Fitting an antibody to a charged helical surface

A surface crowded with both acids and bases poses a chemical problem: a binder must replace the water it strips from those groups without pressing like charges together. The target here, a ribbon-helix-helix antitoxin from Neisseriaceae, presents such a surface along its helices and amino-terminal loop.

Target sequence: MSKRTSITERLKKSRNRQTRLNFAHEWADRWEDEYVTLIERLKRAVAAQDDGRIAELFGDLGGLNRPKFAALHNVIDELDTPTRELED

Starting antibody Fv: VH: QVQLVQSGAEVKKPGASVKVSCKASGYTFTDRLRHWVRQAPGQGLEWMGYINLNRGYAKYAQNFQDRVTMTRDTSISTAYMELSRLRSDDTAVYYCARGPGKSGGQFIMGYWGQGTTVTVSS VL: DIVMSQSPSSLSASVGDRVTITCKSSQSIYDDDSDKNYLAWYQQKPGKSPKLLIYWANTLQSGVPDRFSGSGSGTDFTLTISSLQPEDFATYYCQQSYGDITFGQGTKLEIK

The two are predicted to dock like this:
């Protein structure tokens, strides 16, 4: 299985606001790269009129987006707790 | 036509700093990250970090975190890497690099600058 | 950091030979969510910048001859040159991007 620590787990372990923002930036850089890759594949499938591949890629895109939106909410919630990172 | 053009060779003394520039030519919507990689004489490749050109966020390799600063000036399409408190073992060729020119793969180095030789000696 | 170990360190071969170079990571660089192995292969000639050959373990970069191929998954990866050409004598590096980027130590391919 994947050994990469999730953004949610990294944020729970961080007490420093700037460190949390850095984790969010790294996560966003990785997520943008995956999202752009799927969009390029979808563009090619649409150009080829490959309906089966189009349906498969929409499924992949949904699978990518659901966990990322959940992680985004957790990041927002952690950053909206202004005293937590200053209180050890 | 993607091209990364780096600043010229530098000779520095120990304790000084060096700032290498990397100017991009050729327009691309997919160019989001600029990586920096160095290579000591006769040695392999060592990743130093990247900067996100849009957000300005930089991620540094652990070994360089205390001494490296990466910045960019979007008005002239130029990224910079500054290494401080130079030592003789910082003598190397320093490269900038970007993704392969397609929309994905920004953590793969598809295009490289010509390299900048930095020599650190007393 | 994820350590990348290449084998062999150097190798002598003749034009026309089939050549294999291996790369082993200290931990898996396969990601279930994206279904990718975050491995790339580069070629570097003396005095020149590296050139990307293969990414995501087995995807050939545009403009790279199809005599180059990549295989493997998880921790064990192979670069294969099916019929060696004079211009293929160079040093080859693997690279992972699963974590903070690291390179293998290189494999020098020399003319026999």
């Amino acid at each position: 299985m994947s050994k990469r620590t999730s953004i949610t787990e990294r944020l729970k372990k961080s007490r420093n606001r700037q460190t949390r923002l850095n984790f969010a930036h790294e996560w966003a850089d990785r997520w943008e790269d995956e999202y752009v890759t799927l969009i390029e594949r979808l563009k090619r499938a649409v150009a080829a009129q490959d309906d089966g591949r189009i349906a498969e890629l929409f499924g992949d895109l949904g699978g990518l987006n659901r966990p990322k939106f959940a992680a985004l909410h957790n990041v927002i919630d952690e950053l909206d707790t202004p005293t937590r990172e200053l209180e050890d | 036509q993607v091209q990364l053009v780096q600043s010229g060779a530098e000779v520095k003394k120990p304790g000084a700093s060096v700032k290498v520039s990397c100017k991009a030519s050729g327009y691309t919507f997919t160019d989001r990250l600029r990586h920096w990689v160095r290579q000591a004489p006769g040695q392999g490749l060592e990743w130093m970090g990247y900067i996100n050109l849009n957000r300005g966020y930089a991620k540094y390799a652990q070994n360089f975190q205390d001494r490296v600063t990466m910045t960019r000036d979007t008005s002239i399409s130029t990224a910079y890497m500054e290494l401080s408190r130079l030592r003789s073992d910082d003598t190397a060729v320093y490269y900038c690099a970007r993704g392969p020119g397609k929309s994905g793969g920004q953590f793969i180095m598809g295009y490289w600058g010509q390299g900048t030789t930095v020599t650190v000696s007393s | 950091d994820i350590v990348m170990s290449q084998s062999p360190s150097s190798l002598s071969a003749s034009v026309g030979d089939r050549v294999t170079i291996t790369c082993k990571s200290s931990q898996s660089i396969y990601d279930d969510d994206s279904d990718k192995n975050y491995l790339a292969w580069y070629q570097q000639k003396p005095g020149k910048s590296p050139k990307l050959l293969i990414y995501w373990a087995n995807t050939l970069q545009s403009g790279v001859p199809d005599r180059f191929s990549g295989s493997g998954s998880g921790t064990d990866f192979t670069l294969t040159i099916s019929s060696l050409q004079p211009e293929d004598f160079a040093t080859y590096y693997c690279q992972q991007s699963y974590g903070d980027i690291t390179f293998g130590q290189g494999t020098k391919l020399e003319i026999k």

Numbering runs sequentially along each chain rather than by antibody convention. Binder residues are marked heavy or light, and unmarked residues belong to the target. Each round edits the baseline, the best design so far. All structures and outcomes come from computation, and none from an assay.

At the start, heavy Tyr50, heavy Asn52 and heavy Arg55 converge on Asp29, while heavy Arg32 and heavy Lys59 pair with neighboring acids. The light chain meets the amino terminus, Arg30, Glu34 and Thr37.

Round 1 changes light aspartate 35 to arginine in CDR-L1, where the aspartate has no steady contact with the target. Under this edit, predicted binding is better. The arginine forms a salt bridge with Asp60, so greater reach and reversed charge probably recruit a new partner. This design becomes the baseline.

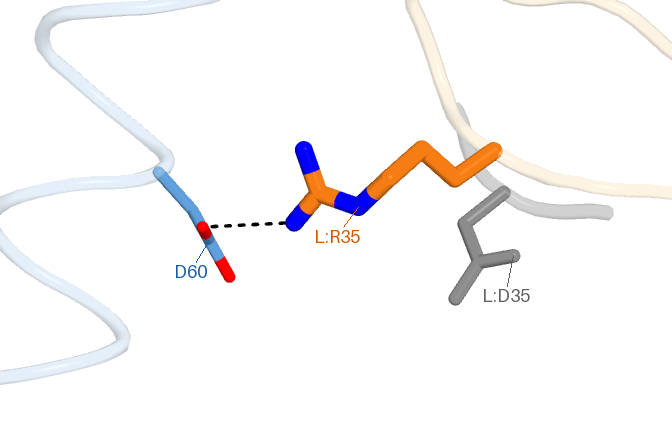
Light aspartate 35 to arginine beside Asp60, with the old side chain gray, the new one orange and the target blue. These views use one predicted model apiece and draw its polar contacts as dashes; a bond that most other predictions lack is treated as absent in the text.

Round 2 changes heavy asparagine 52 to arginine, light tyrosine 30 to aspartate and light aspartate 31 to asparagine. The old residues respectively hydrogen-bond to Asp29, make no steady contact and graze Arg4. This form is predicted to grip the target far less tightly and is discarded. No reliable pose emerges. Arginine may crowd the groups around Asp29, but the edits cannot be judged separately.

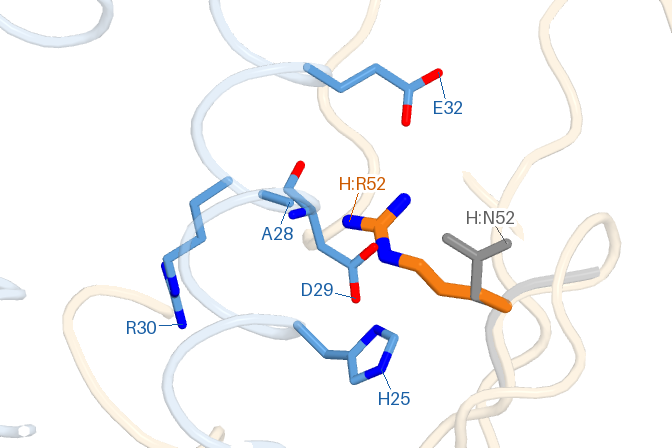
Heavy asparagine 52 to arginine, overlaid on the earlier pose, with His25, Ala28, Asp29, Arg30 and Glu32.

Round 3 changes light glycine 99 to arginine in CDR-L3, where the glycine backbone hydrogen-bonds to Arg30. Computed binding deteriorates, so glycine stays. The arginine loses that bond and only brushes Thr5, while light Lys36 loses its salt bridge with Glu34. A side chain here may disturb a backbone shape that glycine allows.

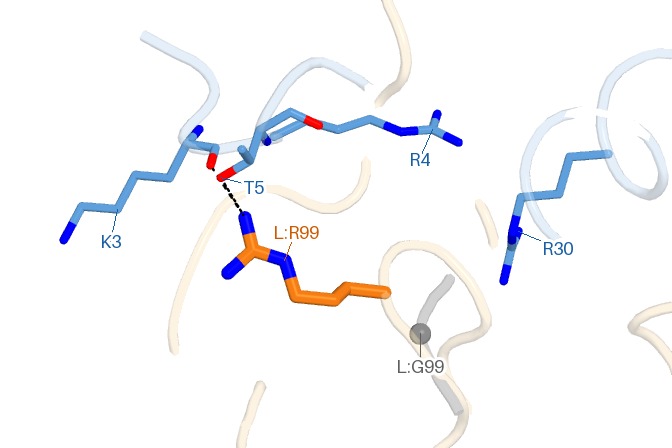
Light glycine 99 to arginine, with Lys3, Arg4, Thr5 and Arg30.

Round 4 changes heavy glycine 104 to asparagine, heavy phenylalanine 107 to methionine and light tyrosine 38 to glutamine. In CDR-H3, the glycine grazes Asp33 and Thr37, and the phenylalanine lies against Asp29, Arg30 and Asp33. The tyrosine hydrogen-bonds to Glu34. Under these edits, predicted binding is far worse, and the baseline stands. The pose becomes uncertain, and losing the flat phenyl ring is only one possible cause.

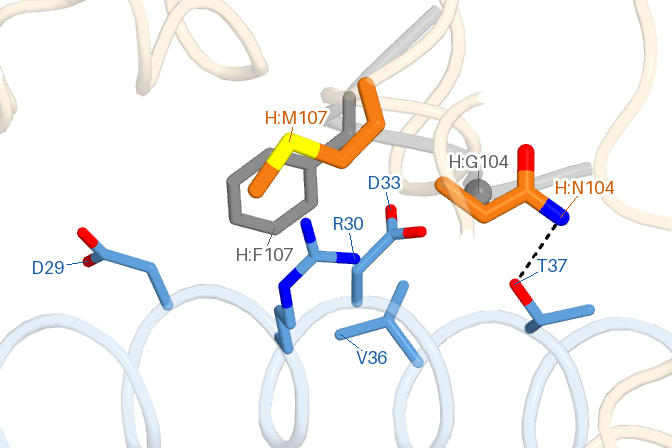
Heavy phenylalanine 107 to methionine and heavy glycine 104 to asparagine, with Asp29, Arg30, Asp33, Val36 and Thr37.

Round 5 changes heavy phenylalanine 29 to asparagine, heavy tyrosine 50 to phenylalanine and light tyrosine 30 to alanine. Only heavy Tyr50 has steady contact, resting against Asp29 and hydrogen-bonding to it. This form has a far weaker predicted grip and is dropped. It has no dependable pose. The missing hydroxyl may matter, or the other two rings may support their loops.

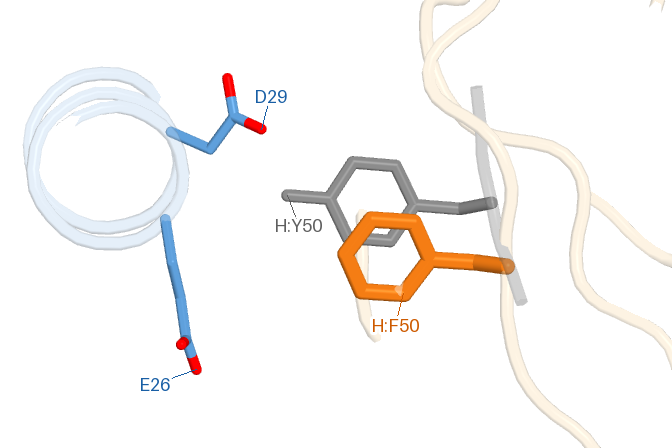
Heavy tyrosine 50 to phenylalanine, with Glu26 and Asp29.

Round 6 changes heavy serine 103 to arginine in CDR-H3, where the serine skims Thr37 and Glu40. Modelled binding remains comparable, and serine stays. The arginine leans on Val36 and makes a backbone hydrogen bond with Glu40, but heavy Lys102 now approaches Arg44, and their repulsion may cancel the gain.

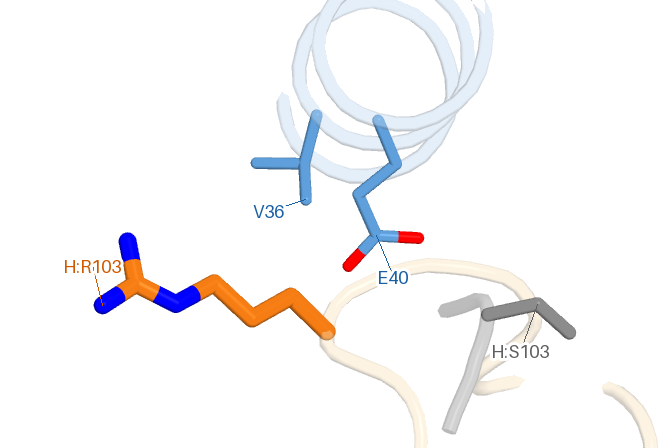
Heavy serine 103 to arginine, with Val36 and Glu40 and the old binder overlaid on the new pose.

Round 7 changes heavy leucine 33 to lysine, heavy phenylalanine 107 to glutamate and light tryptophan 56 to tyrosine. The leucine grazes Asp29, the phenylalanine covers Asp29, Arg30 and Asp33, and the tryptophan rests on Thr37. Under these edits, binding is predicted to be far worse, and none is kept. No trustworthy pose shows why, although glutamate beside two aspartates would invite repulsion.

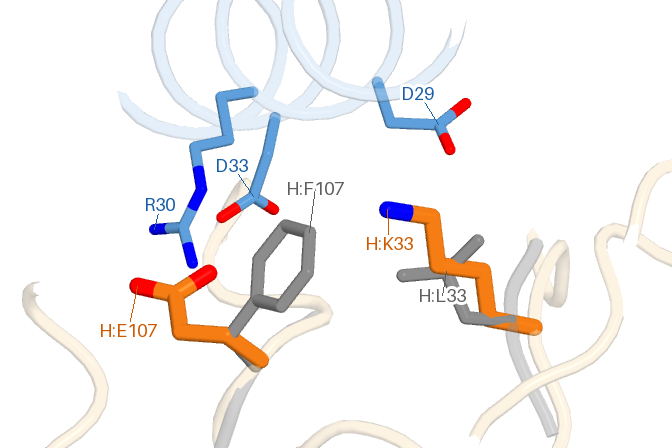
Heavy phenylalanine 107 to glutamate and heavy leucine 33 to lysine, overlaid on the earlier pose, with Asp29, Arg30 and Asp33.

Round 8 changes heavy serine 103 to threonine, light aspartate 33 to tyrosine and light lysine 36 to isoleucine. The serine skims Thr37 and Glu40, the aspartate has no steady partner, and the lysine pairs with Glu34 while pressing against Arg41. This form is predicted to grip more tightly and becomes the baseline.

Threonine now meets Val36, isoleucine meets Thr37, and tyrosine brushes Lys3, Asp60 and Gly63. Light Gln27 and light Ser28 gain hydrogen bonds to Ser2, while light Tyr38 loses its bond to Glu34. Nonpolar packing and less repulsion at Arg41 may outweigh the lost bonds to Glu34, but the credit belongs to the set.

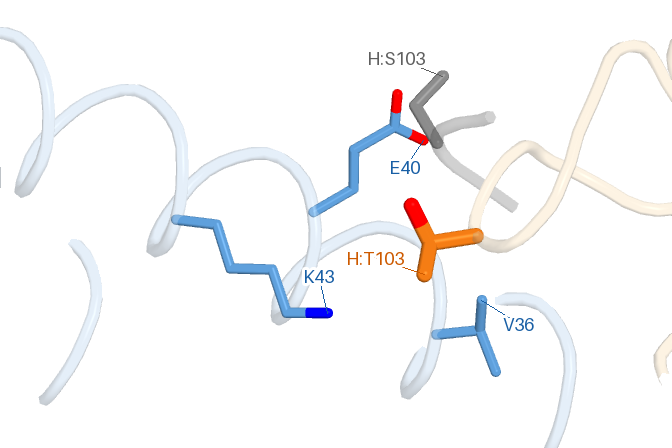
Heavy serine 103 to threonine, with Val36, Glu40 and Lys43 and the old binder overlaid on the new pose.

Round 9 changes heavy phenylalanine 107 to aspartate, light tyrosine 38 to asparagine and light tyrosine 98 to glutamate. The phenylalanine still covers Asp29, Arg30 and Asp33, and light Tyr38 grazes Arg4, Asp33 and Glu34. Light Tyr98 lies along Lys3 and Arg4, hydrogen-bonding to the latter. Computed binding deteriorates sharply, and the baseline holds. The pose is unresolved, but removing three rings plausibly costs much packing.

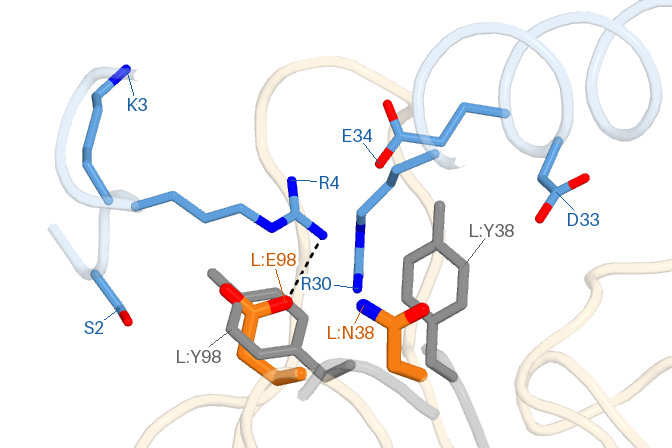
Light tyrosine 98 to glutamate and light tyrosine 38 to asparagine, with Ser2, Lys3, Arg4, Arg30, Asp33 and Glu34.

Round 10 changes heavy isoleucine 108 to valine, at a CDR-H3 position without steady target contact. Under this edit, predicted binding is essentially unaffected, and isoleucine stays. Hydrogen bonds come and go elsewhere, but valine also stays clear of the target, which probably explains the tolerance.

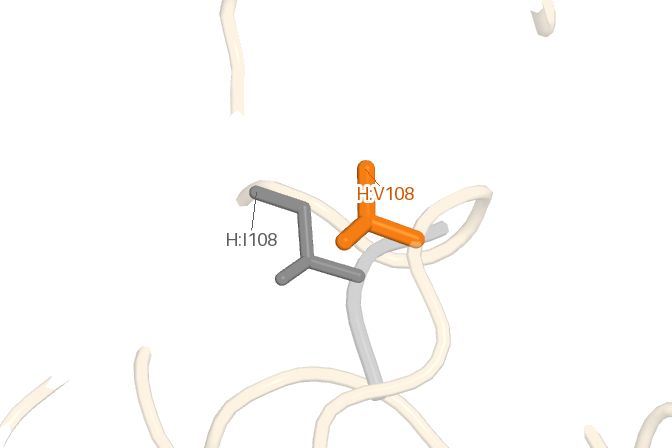
Heavy isoleucine 108 to valine, with no target residue near enough to draw.

Round 11 changes heavy leucine 33 to tryptophan, heavy threonine 103 to valine and light glycine 99 to aspartate. The leucine grazes Asp29, the threonine meets Val36, and the glycine backbone bonds to Arg30. This form is expected to grip far less tightly and is set aside.

Tryptophan hydrogen-bonds to Asp29, valine meets Glu40, and aspartate pairs with Arg10. However, the glycine's bond disappears, as do the packing of heavy Arg32 and heavy Tyr50 and the bond from heavy Arg55 to the His25 backbone. The new contacts seem to displace more valuable ones.

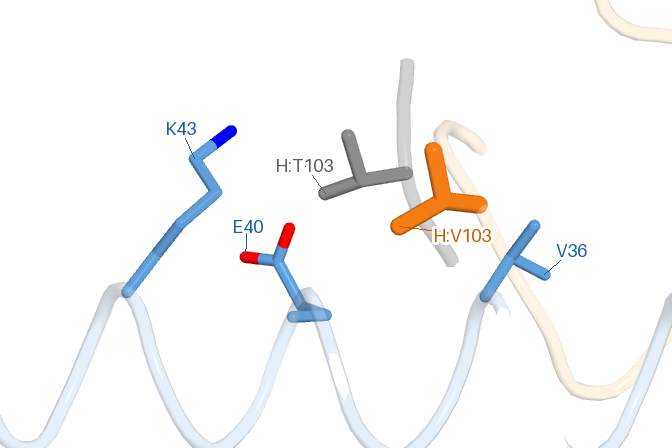
Heavy threonine 103 to valine, with Val36, Glu40 and Lys43.

Round 12 changes heavy threonine 103 to arginine, light arginine 35 to aspartate and light isoleucine 36 to lysine. The threonine touches Val36 and the isoleucine Thr37, while light Arg35 bridges to Glu56 and Asp60 and has a backbone bond with Arg41. Predicted binding deteriorates greatly, leaving the baseline unchanged. No firm pose results, but restoring the two original light residues may bring unfavorable charges near Asp60 and Arg41.

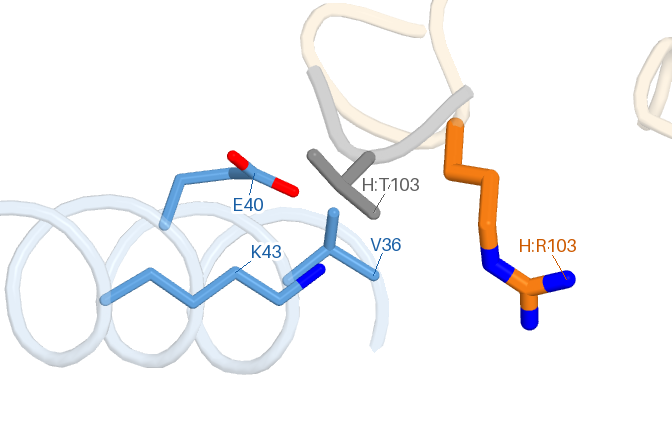
Heavy threonine 103 to arginine, with Val36, Glu40 and Lys43.

Round 13 changes light tyrosine 38 to serine in CDR-L1, where the ring only grazes Arg4, Asp33 and Glu34. Under this edit, predicted binding is far better, giving a new baseline. Serine makes no steady contact itself, but light Tyr33 settles against Glu34 and Leu64, and heavy Arg55 against His25. Removing bulk may let the loop seat better, even though light Arg35 lets go of Glu56.

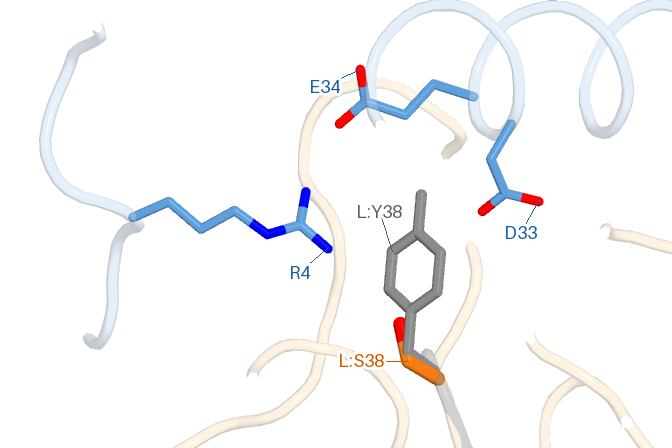
Light tyrosine 38 to serine, with Arg4, Asp33 and Glu34.

Round 14 changes light aspartate 31 to glutamate. The aspartate pairs with Arg4 and sits near Glu34. The glutamate form is predicted to grip less tightly and is not kept. Both charge interactions persist, but light Tyr33 leaves Glu34, and heavy Tyr57 leaves Asn22 and Glu26. The extra methylene may nudge the binder out of register.

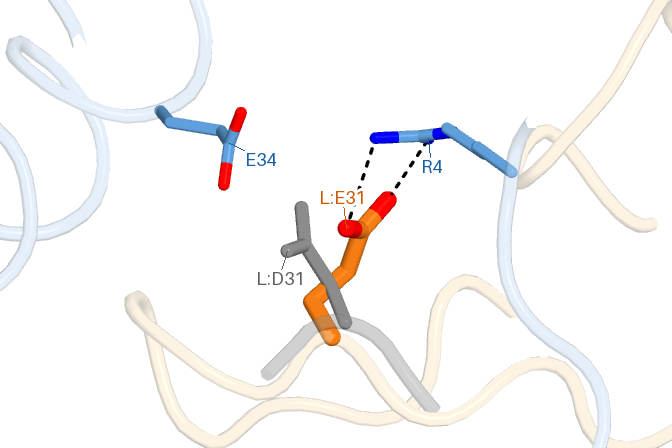
Light aspartate 31 to glutamate, with Arg4 and Glu34.

Round 15 changes light tryptophan 56 to glutamine in CDR-L2, where the indole spans Thr37, Glu40, Arg41 and Arg44. Modelled binding deteriorates severely, so tryptophan stays. Glutamine finds no steady contact and the pose shifts, suggesting that the broad ring braces the binder against this helix.

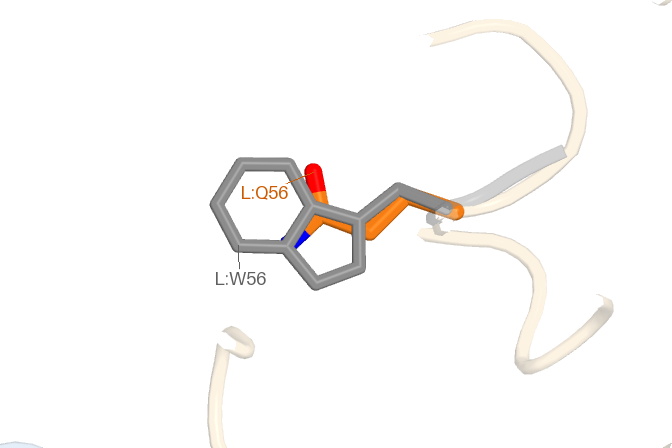
Light tryptophan 56 to glutamine, with the old binder overlaid on the new pose and no target residue near enough to draw.

Round 16 changes light tyrosine 33 to aspartate. The ring lies against Glu34, Leu64 and Lys68. Under this edit, predicted binding is worse, and tyrosine stays. Aspartate still touches Glu34 and Leu64 and forms a salt bridge with Lys68, but repulsion from Glu34 and a smaller packing surface probably cost more.

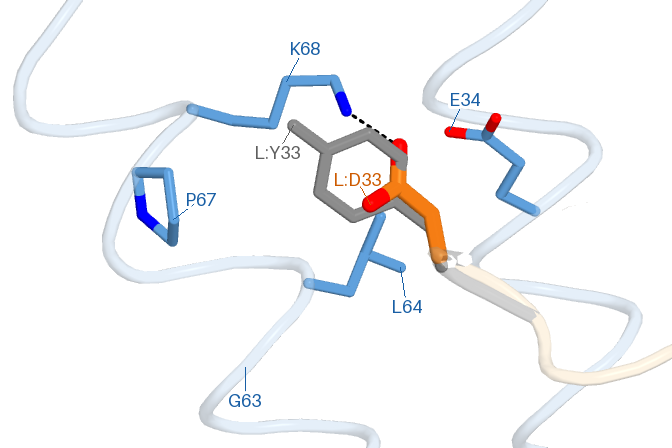
Light tyrosine 33 to aspartate, with Glu34, Gly63, Leu64, Pro67 and Lys68.

The best design comes from round 13 and is predicted to bind far better than the start, with a confidently modelled interface. It carries heavy Thr103, light Tyr33, light Arg35, light Ile36 and light Ser38.

Final sequence: VH: QVQLVQSGAEVKKPGASVKVSCKASGYTFTDRLRHWVRQAPGQGLEWMGYINLNRGYAKYAQNFQDRVTMTRDTSISTAYMELSRLRSDDTAVYYCARGPGKTGGQFIMGYWGQGTTVTVSS VL: DIVMSQSPSSLSASVGDRVTITCKSSQSIYDDYSRINSLAWYQQKPGKSPKLLIYWANTLQSGVPDRFSGSGSGTDFTLTISSLQPEDFATYYCQQSYGDITFGQGTKLEIK

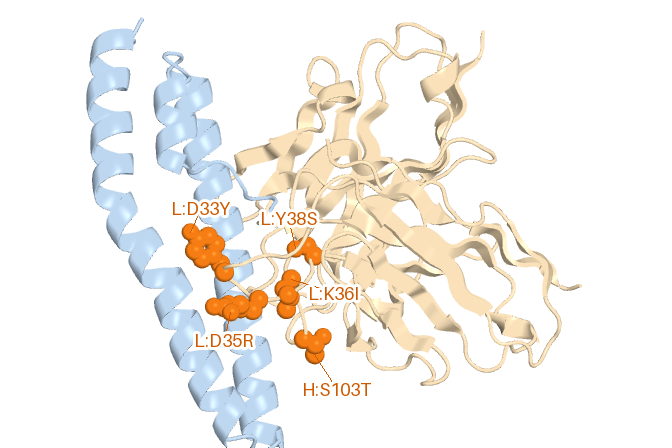
The final complex, with the target pale blue, the binder pale orange and side chains that differ from the start as orange spheres.

The predictions favor broad aromatic side chains at light 56 and light 33, arginine at light 35 to reach Asp60, and a small serine at light 38. They prefer aspartate to glutamate at light 31 and favor keeping glycine at light 99. Compact branched residues at heavy 103 and light 36 appear suitable, though they enter only in combination. The heavy chain's polar cluster around Asp29 and the ring of heavy Phe107 also look worth preserving, again on the evidence of combined edits. The predictions discourage adding acid beside the target's acidic stretch, or giving up established packing and backbone bonds for one more salt bridge.